Biochemist: The target is a DinB family protein from Paenibacillus. Its site combines a histidine-rich helical surface, a basic loop, and an aromatic loop between strands.

Target sequence: MNKYLSSVFHQIKIAVDSVIEIINQLPETDLKSKPINDKRSYIELLSHISLICKADLLILNEASQKEMQGYYERNTLRTIEEIKKNLTMNYNELVEEFSNYSEEELFEYKESYWGVRYTRFEWLLEILSHLYHHRSQLHSYISIDFKEIKVQLFE

The starting minibinder, of 82 residues: RRRFDIDEFYRVLGDDDEPSYRAVAALANALNNGDDEKFDSLSDESVEFLRNLLQSIIDEYPGEEIAEFAAELLEELEERQQ

The predicted pose of the binder on its target:
Amino acid sequence: MNKYLSSVFHQIKIAVDSVIEIINQLPETDLKSKPINDKRSYIELLSHISLICKADLLILNEASQKEMQGYYERNTLRTIEEIKKNLTMNYNELVEEFSNYSEEELFEYKESYWGVRYTRFEWLLEILSHLYHHRSQLHSYISIDFKEIKVQLFE
Amino acid sequence: RRRFDIDEFYRVLGDDDEPSYRAVAALANALNNGDDEKFDSLSDESVEFLRNLLQSIIDEYPGEEIAEFAAELLEELEERQQ
Repeated sequence: MNKYLSSVFHQIKIAVDSVIEIINQLPETDLKSKPINDKRSYIELLSHISLICKADLLILNEASQKEMQGYYERNTLRTIEEIKKNLTMNYNELVEEFSNYSEEELFEYKESYWGVRYTRFEWLLEILSHLYHHRSQLHSYISIDFKEIKVQLFE
Repeated sequence: RRRFDIDEFYRVLGDDDEPSYRAVAALANALNNGDDEKFDSLSDESVEFLRNLLQSIIDEYPGEEIAEFAAELLEELEERQQ
């Protein structure tokens, strides 16, 4: 893996590990609650975060809207253990796929079904940003609802 | 030309429908900045998705500013699909 990819995956892994650190401290009985009315519950948010690496990999491989809908339907996660397992598994699959791309393949353009075109490398940066966006959302909610939880967000 | 208020779309679509917000934001930004290449590069699938999305916003928010923005974006999208 070249140094550019390993640097991006290092930052992605920091996000993955910090989310797992939060999850390990969460009481399972409160996860169906919604930190903001009409928005995702904790379990829904955690499920979404755990799927990002795989979902965005499917998107950058040009999955259709219908294919993505099917993916999310088949991957409704309901327990902390499923969420942790999928978060780690999806991260590892992302690393494996990107390790196999040539330099030319990394800079090929891929288009999402909603019309955004990035190179594969920029899609990897989008995945990093996507994880950190939701980590920030999660941490903000946790800081209000579960003040006792401590997490190391940065190295 | 009217500048599209992308924050109005974020308020309605937000994090819960990230692909829809990102699609509309990209389209609105392209129009605000005169980026014609963005429109020329859209696949038929993406055009169909955007058309359906913009129509659904028009239908769900009648009389609201968001529906007016969506109608303007849809008109521009369709004009460019010659």

Structural biologist: All the structures and binding outcomes here are computed predictions, not measurements.

Biochemist: Binder E18 hydrogen-bonds to target H130 and H134, and binder L42 rests against target G115. Would the E18->L, L42->A variant bind less well than the starting sequence?

Structural biologist: Yes, far less well in the prediction, with no reliable pose. Losing the histidine hydrogen bonds may be responsible, though either replacement could contribute.

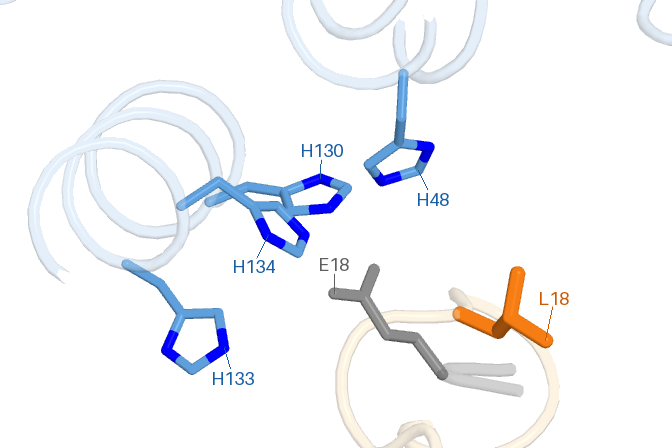
E18->L laid onto the earlier pose near target H48, H130, H133 and H134, with the old side chain gray, the new orange and target residues blue. In every panel, a dashed line is a polar contact in that particular model; a bond that most other predictions lack is treated as absent in the text.

Biochemist: Binder A23 lies against target W114, while binder K38 has no steady contact. What happens with A23->G and K38->F?

Structural biologist: Predicted binding improves, making this the parent sequence for further replacements. G23 grazes target W114 and F38 grazes target G115, contacts too faint to explain the gain.

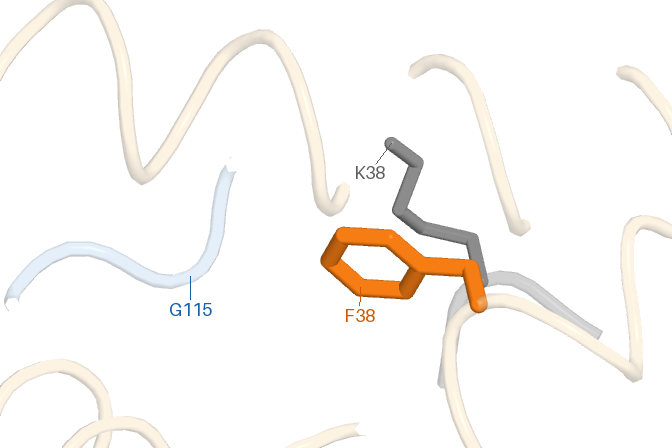
K38->F beside target G115.

Biochemist: Binder G23, in helix 2, only brushes target W114. Is the G23->M variant a stronger binder than the parent sequence?

Structural biologist: No, it is predicted to be far weaker and has no convincing pose. There is probably too little room for methionine.

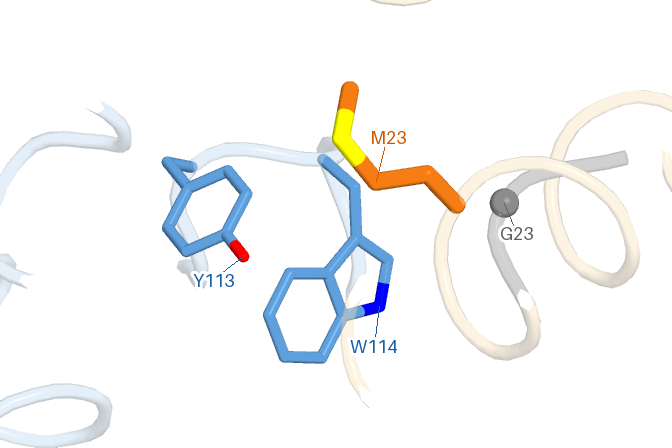
G23->M near target Y113 and W114.

Biochemist: Binder loop residue D17 touches target H130 and hydrogen-bonds to H134; binder L50 grazes target W114. Would D17->T with L50->F bind less well?

Structural biologist: Yes, less well as modelled. F50 settles against target W114, but T17 makes no steady contact. The pose shifts and binder E18 loses its salt bridge to target R40, so polar losses may outweigh the added packing.

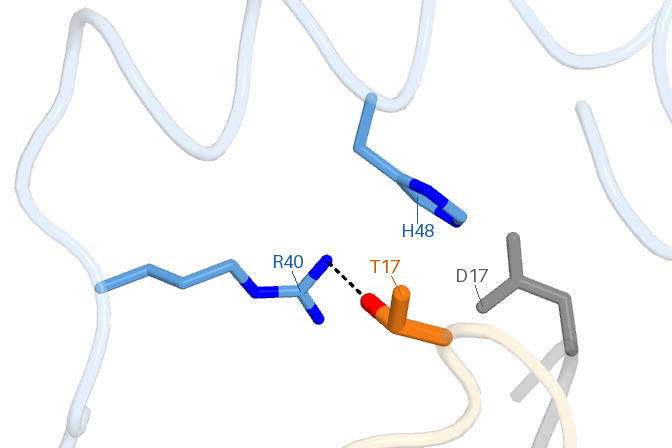
D17->T near target R40 and H48, with the old binder laid onto the new pose.

Biochemist: Binder R22, in helix 2, lies against target W114 and forms a salt bridge with E126. What happens if we go with R22->V?

Structural biologist: Predicted binding gets weaker. Valine still meets the tryptophan but cannot pair with the glutamate, a loss that new contacts elsewhere apparently fail to offset.

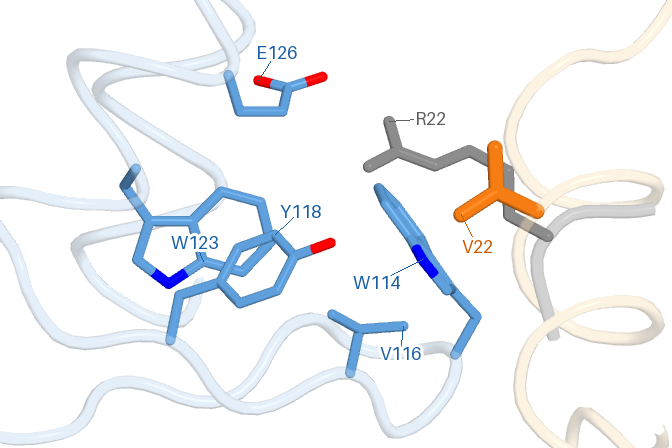
R22->V among target W114, W123 and E126.

Biochemist: Back at binder G23, with its light touch on target W114, is the G23->R variant a stronger binder?

Structural biologist: No, far weaker by prediction, without a dependable pose. Alanine fits here while methionine and arginine both fare badly, which suggests a size limit.

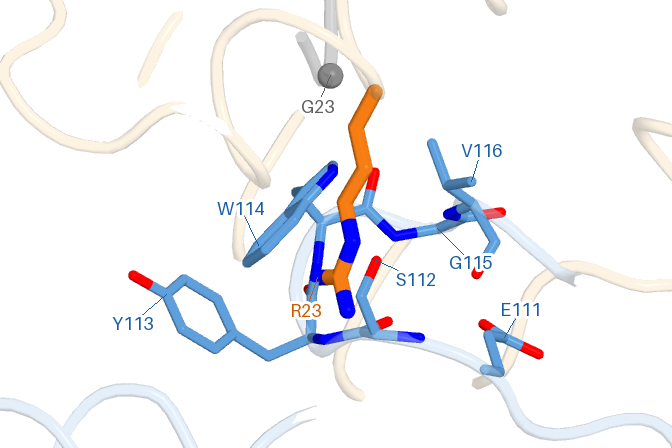
G23->R laid onto the earlier pose beside target E111 through V116.

Biochemist: In helix 4, binder S46 hydrogen-bonds to target E111 and the backbone of S112 and G115. Binder F49 nestles against target Q65, Y113 and W114. Would S46->K with F49->Y bind less well?

Structural biologist: Yes, predicted binding falls sharply, and no clear pose emerges. Lysine may be too long for serine's hydrogen bonds, or tyrosine's hydroxyl may crowd its neighbours.

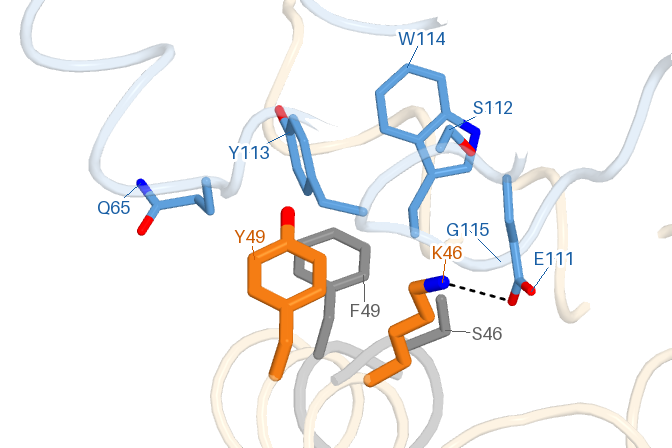
S46->K and F49->Y with target Q65 and E111 through G115.

Biochemist: Binder S41 contacts target R117, and binder L42 contacts target G115. What happens with S41->E and L42->F?

Structural biologist: Computed binding gets weaker. F42 keeps its contact, while E41 only skims target E111 and R117. It forms no salt bridge and might repel the glutamate, though its effect is not isolated.

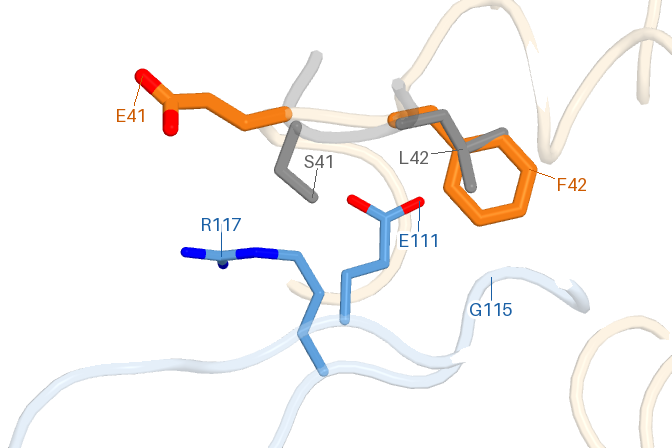
S41->E and L42->F near target E111, G115 and R117.

Biochemist: Consider binder S46 alone, hydrogen-bonded to target E111 and the nearby backbone. Is S46->H stronger than the parent sequence?

Structural biologist: No, it is expected to be far weaker, and its placement is uncertain. This suggests that a small hydroxyl side chain fits against that backbone where a ring cannot.

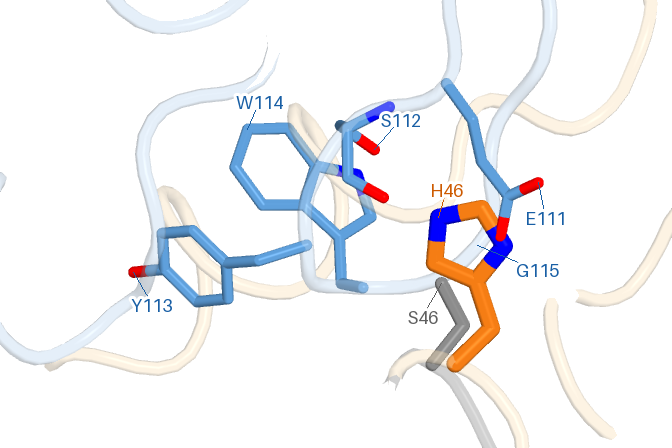
S46->H laid onto the earlier pose beside target E111 through G115.

Biochemist: In the parent sequence, binder E18 forms a salt bridge with target R40. Would E18->D bind less well?

Structural biologist: No, about as well in the prediction, so the parent sequence stays. The shorter aspartate has no steady contact, implying that this salt bridge contributes little.

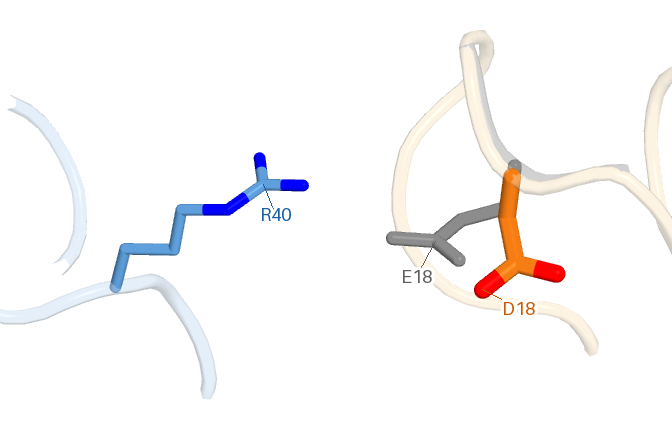
E18->D near target R40.

Biochemist: Binder S41 touches target R117, and binder loop residue S43 hydrogen-bonds to target E111 through both backbone and side chain. What happens with S41->W and S43->N?

Structural biologist: Modelled binding gets much weaker, leaving no trustworthy pose. Tryptophan's bulk or disturbed hydrogen bonding at position 43 could be the cause.

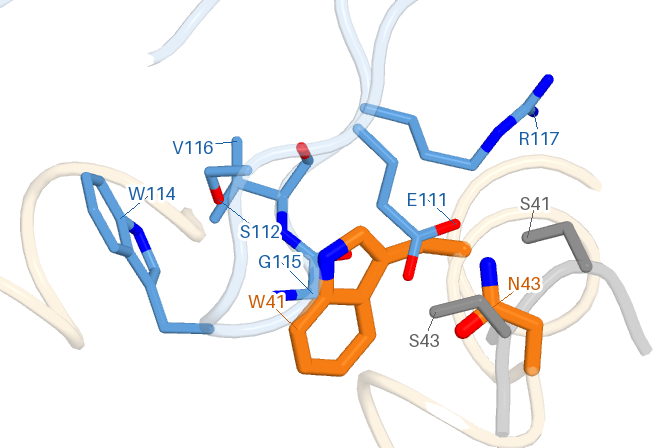
S41->W and S43->N laid onto the earlier pose near target E111, W114 and R117.

Biochemist: Binder D15 grazes target K39 and Q137; binder P19 sits against target Y113 and W114. Is the D15->E, P19->R variant stronger?

Structural biologist: No, weaker as predicted. R19 keeps both aromatic contacts and hydrogen-bonds to target Y72, while E15 only brushes target K39. Binder D17 loses its bond to target H134. These contacts do not settle the cause.

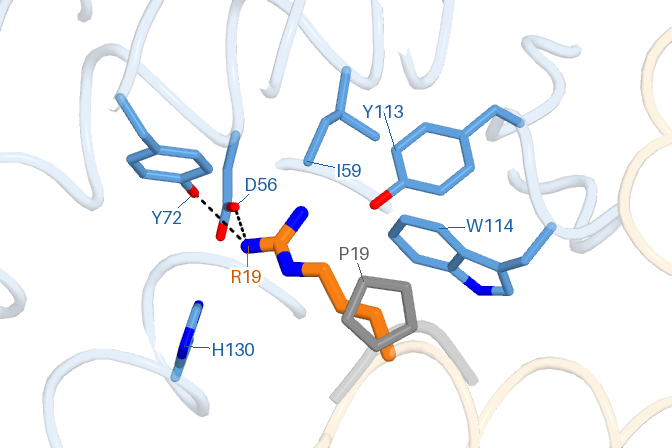
P19->R among target D56, Y72, Y113 and W114.

Biochemist: Binder P19 meets those aromatic residues from early in helix 2. Would P19->D alone bind less well?

Structural biologist: No, it is predicted to bind better and becomes the parent sequence. D19 hydrogen-bonds to target Y72 and lies against Y72 and W114. Binder G14, D15 and E18 gain contacts with target R40, K39 and H48 respectively, although binder D17 lets go of target H134. Arginine also reaches Y72, so the benefit may come from this wider adjustment.

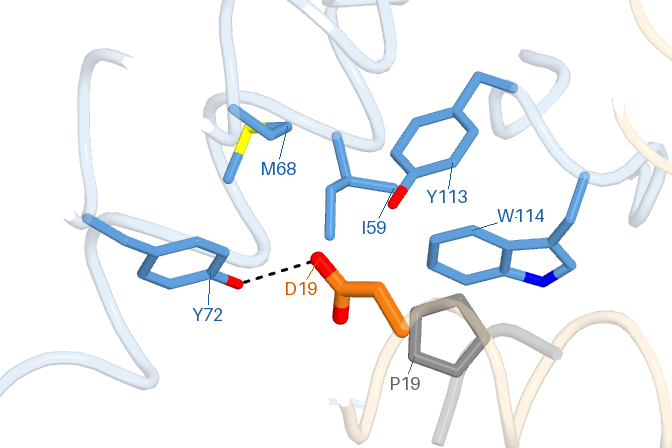
P19->D among target M68, Y72, Y113 and W114.

Biochemist: The backbone of binder G14 now hydrogen-bonds to target R40, and binder A26 skims target V116. What happens with G14->L and A26->L?

Structural biologist: Predicted binding gets far weaker, with no reliable pose. Position 14 may need glycine's backbone freedom, or leucine may crowd position 26.

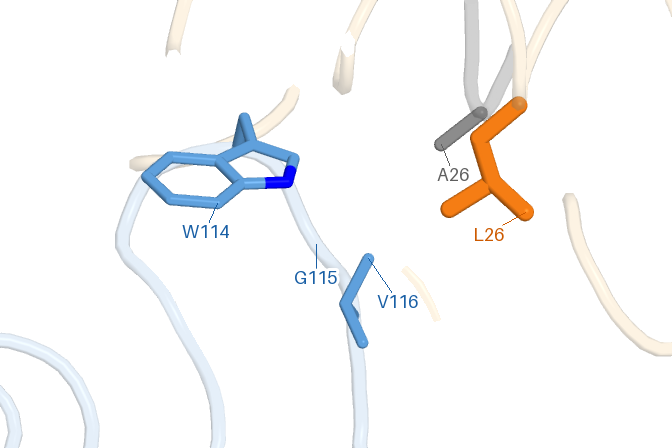
A26->L near target W114, G115 and V116.

Biochemist: Binder S20, in helix 2, has no steady target contact. Is S20->A stronger?

Structural biologist: No, equivalent in the prediction, and it is not kept. Alanine makes no lasting contact either, which probably explains the indifference.

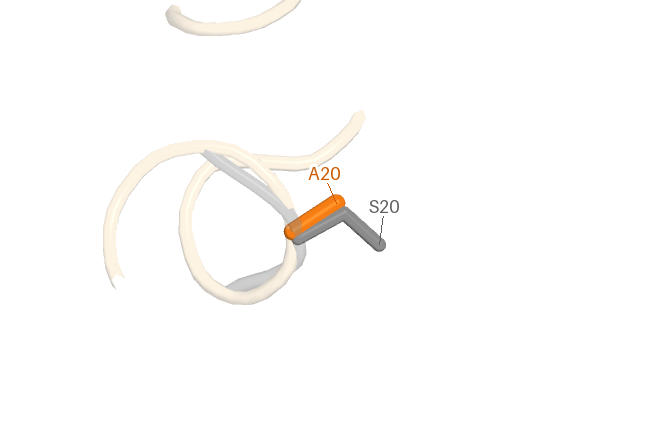
S20->A, with no target residue close enough to draw.

Biochemist: Alongside binder G14's bond to target R40, binder E18 now hydrogen-bonds to target H48, H130 and H134. Would G14->D with E18->Q bind less well?

Structural biologist: Yes, far less well as computed. D14 gains a salt bridge to target K39, but Q18 holds only target H130. Target R40 switches from binder D15 to D16, and binder D19 loses its bond to target Y72. Either replacement could be unsettling this polar network.

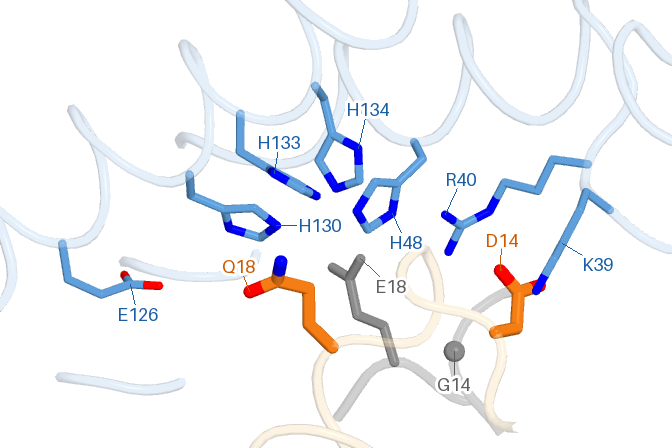
E18->Q and G14->D near target K39, R40, H48, H130 and H134.

Biochemist: Binder L31 has no steady target contact, and binder L50, in helix 4, grazes target W114. What happens with L31->A and L50->Y?

Structural biologist: Predicted binding improves greatly, and both are kept. Y50 lies against target W114 and hydrogen-bonds to its backbone. Binder S46 also gains packing there, while binder L42 and S43 lose their contacts. Tyrosine offers a hydroxyl that phenylalanine lacks, a plausible advantage, but A31 could help indirectly despite making no steady contact.

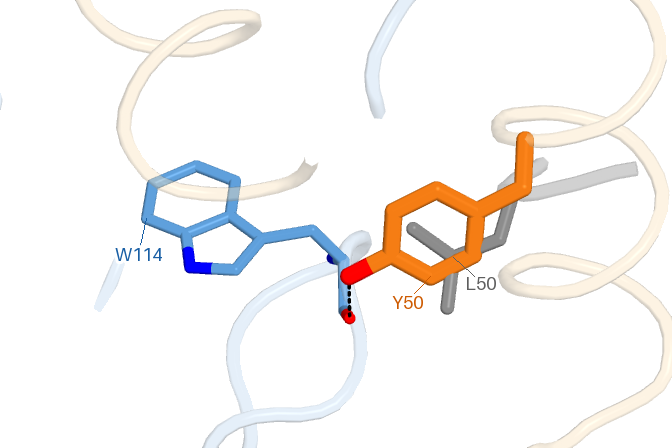
L50->Y beside target W114.

Biochemist: Which design is best overall?

Structural biologist: That last variant, predicted to bind far better than the start. It carries P19->D, A23->G, L31->A, K38->F and L50->Y.

Its sequence: RRRFDIDEFYRVLGDDDEDSYRGVAALANAANNGDDEFFDSLSDESVEFYRNLLQSIIDEYPGEEIAEFAAELLEELEERQQ

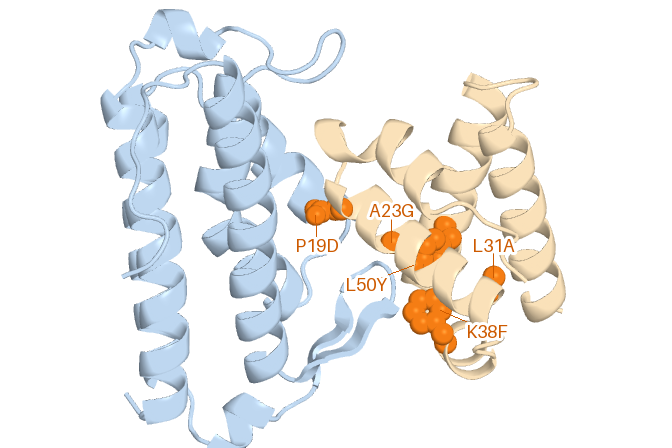
The final complex, with the target pale blue, the binder pale orange and side chains that differ from the start as orange spheres.

Biochemist: So what does this target want from a binder?

Structural biologist: The predictions favor surrounding target W114 with binder D19, R22, S46, F49 and Y50. Single replacements support aspartate at 19, facing target Y72; arginine at 22, pairing with target D56 and E126; serine at 46, bonding to the target backbone; and a very small residue at 23.

With less direct evidence, they favor phenylalanine at 49, tyrosine at 50, glycine at 14, an acid at 15 for target K39 and R40, and an acid at 18 near the target histidines. They argue against bulk at 23 or 46, against removing the charge at 22 and, more tentatively, against larger side chains at 41 to 43.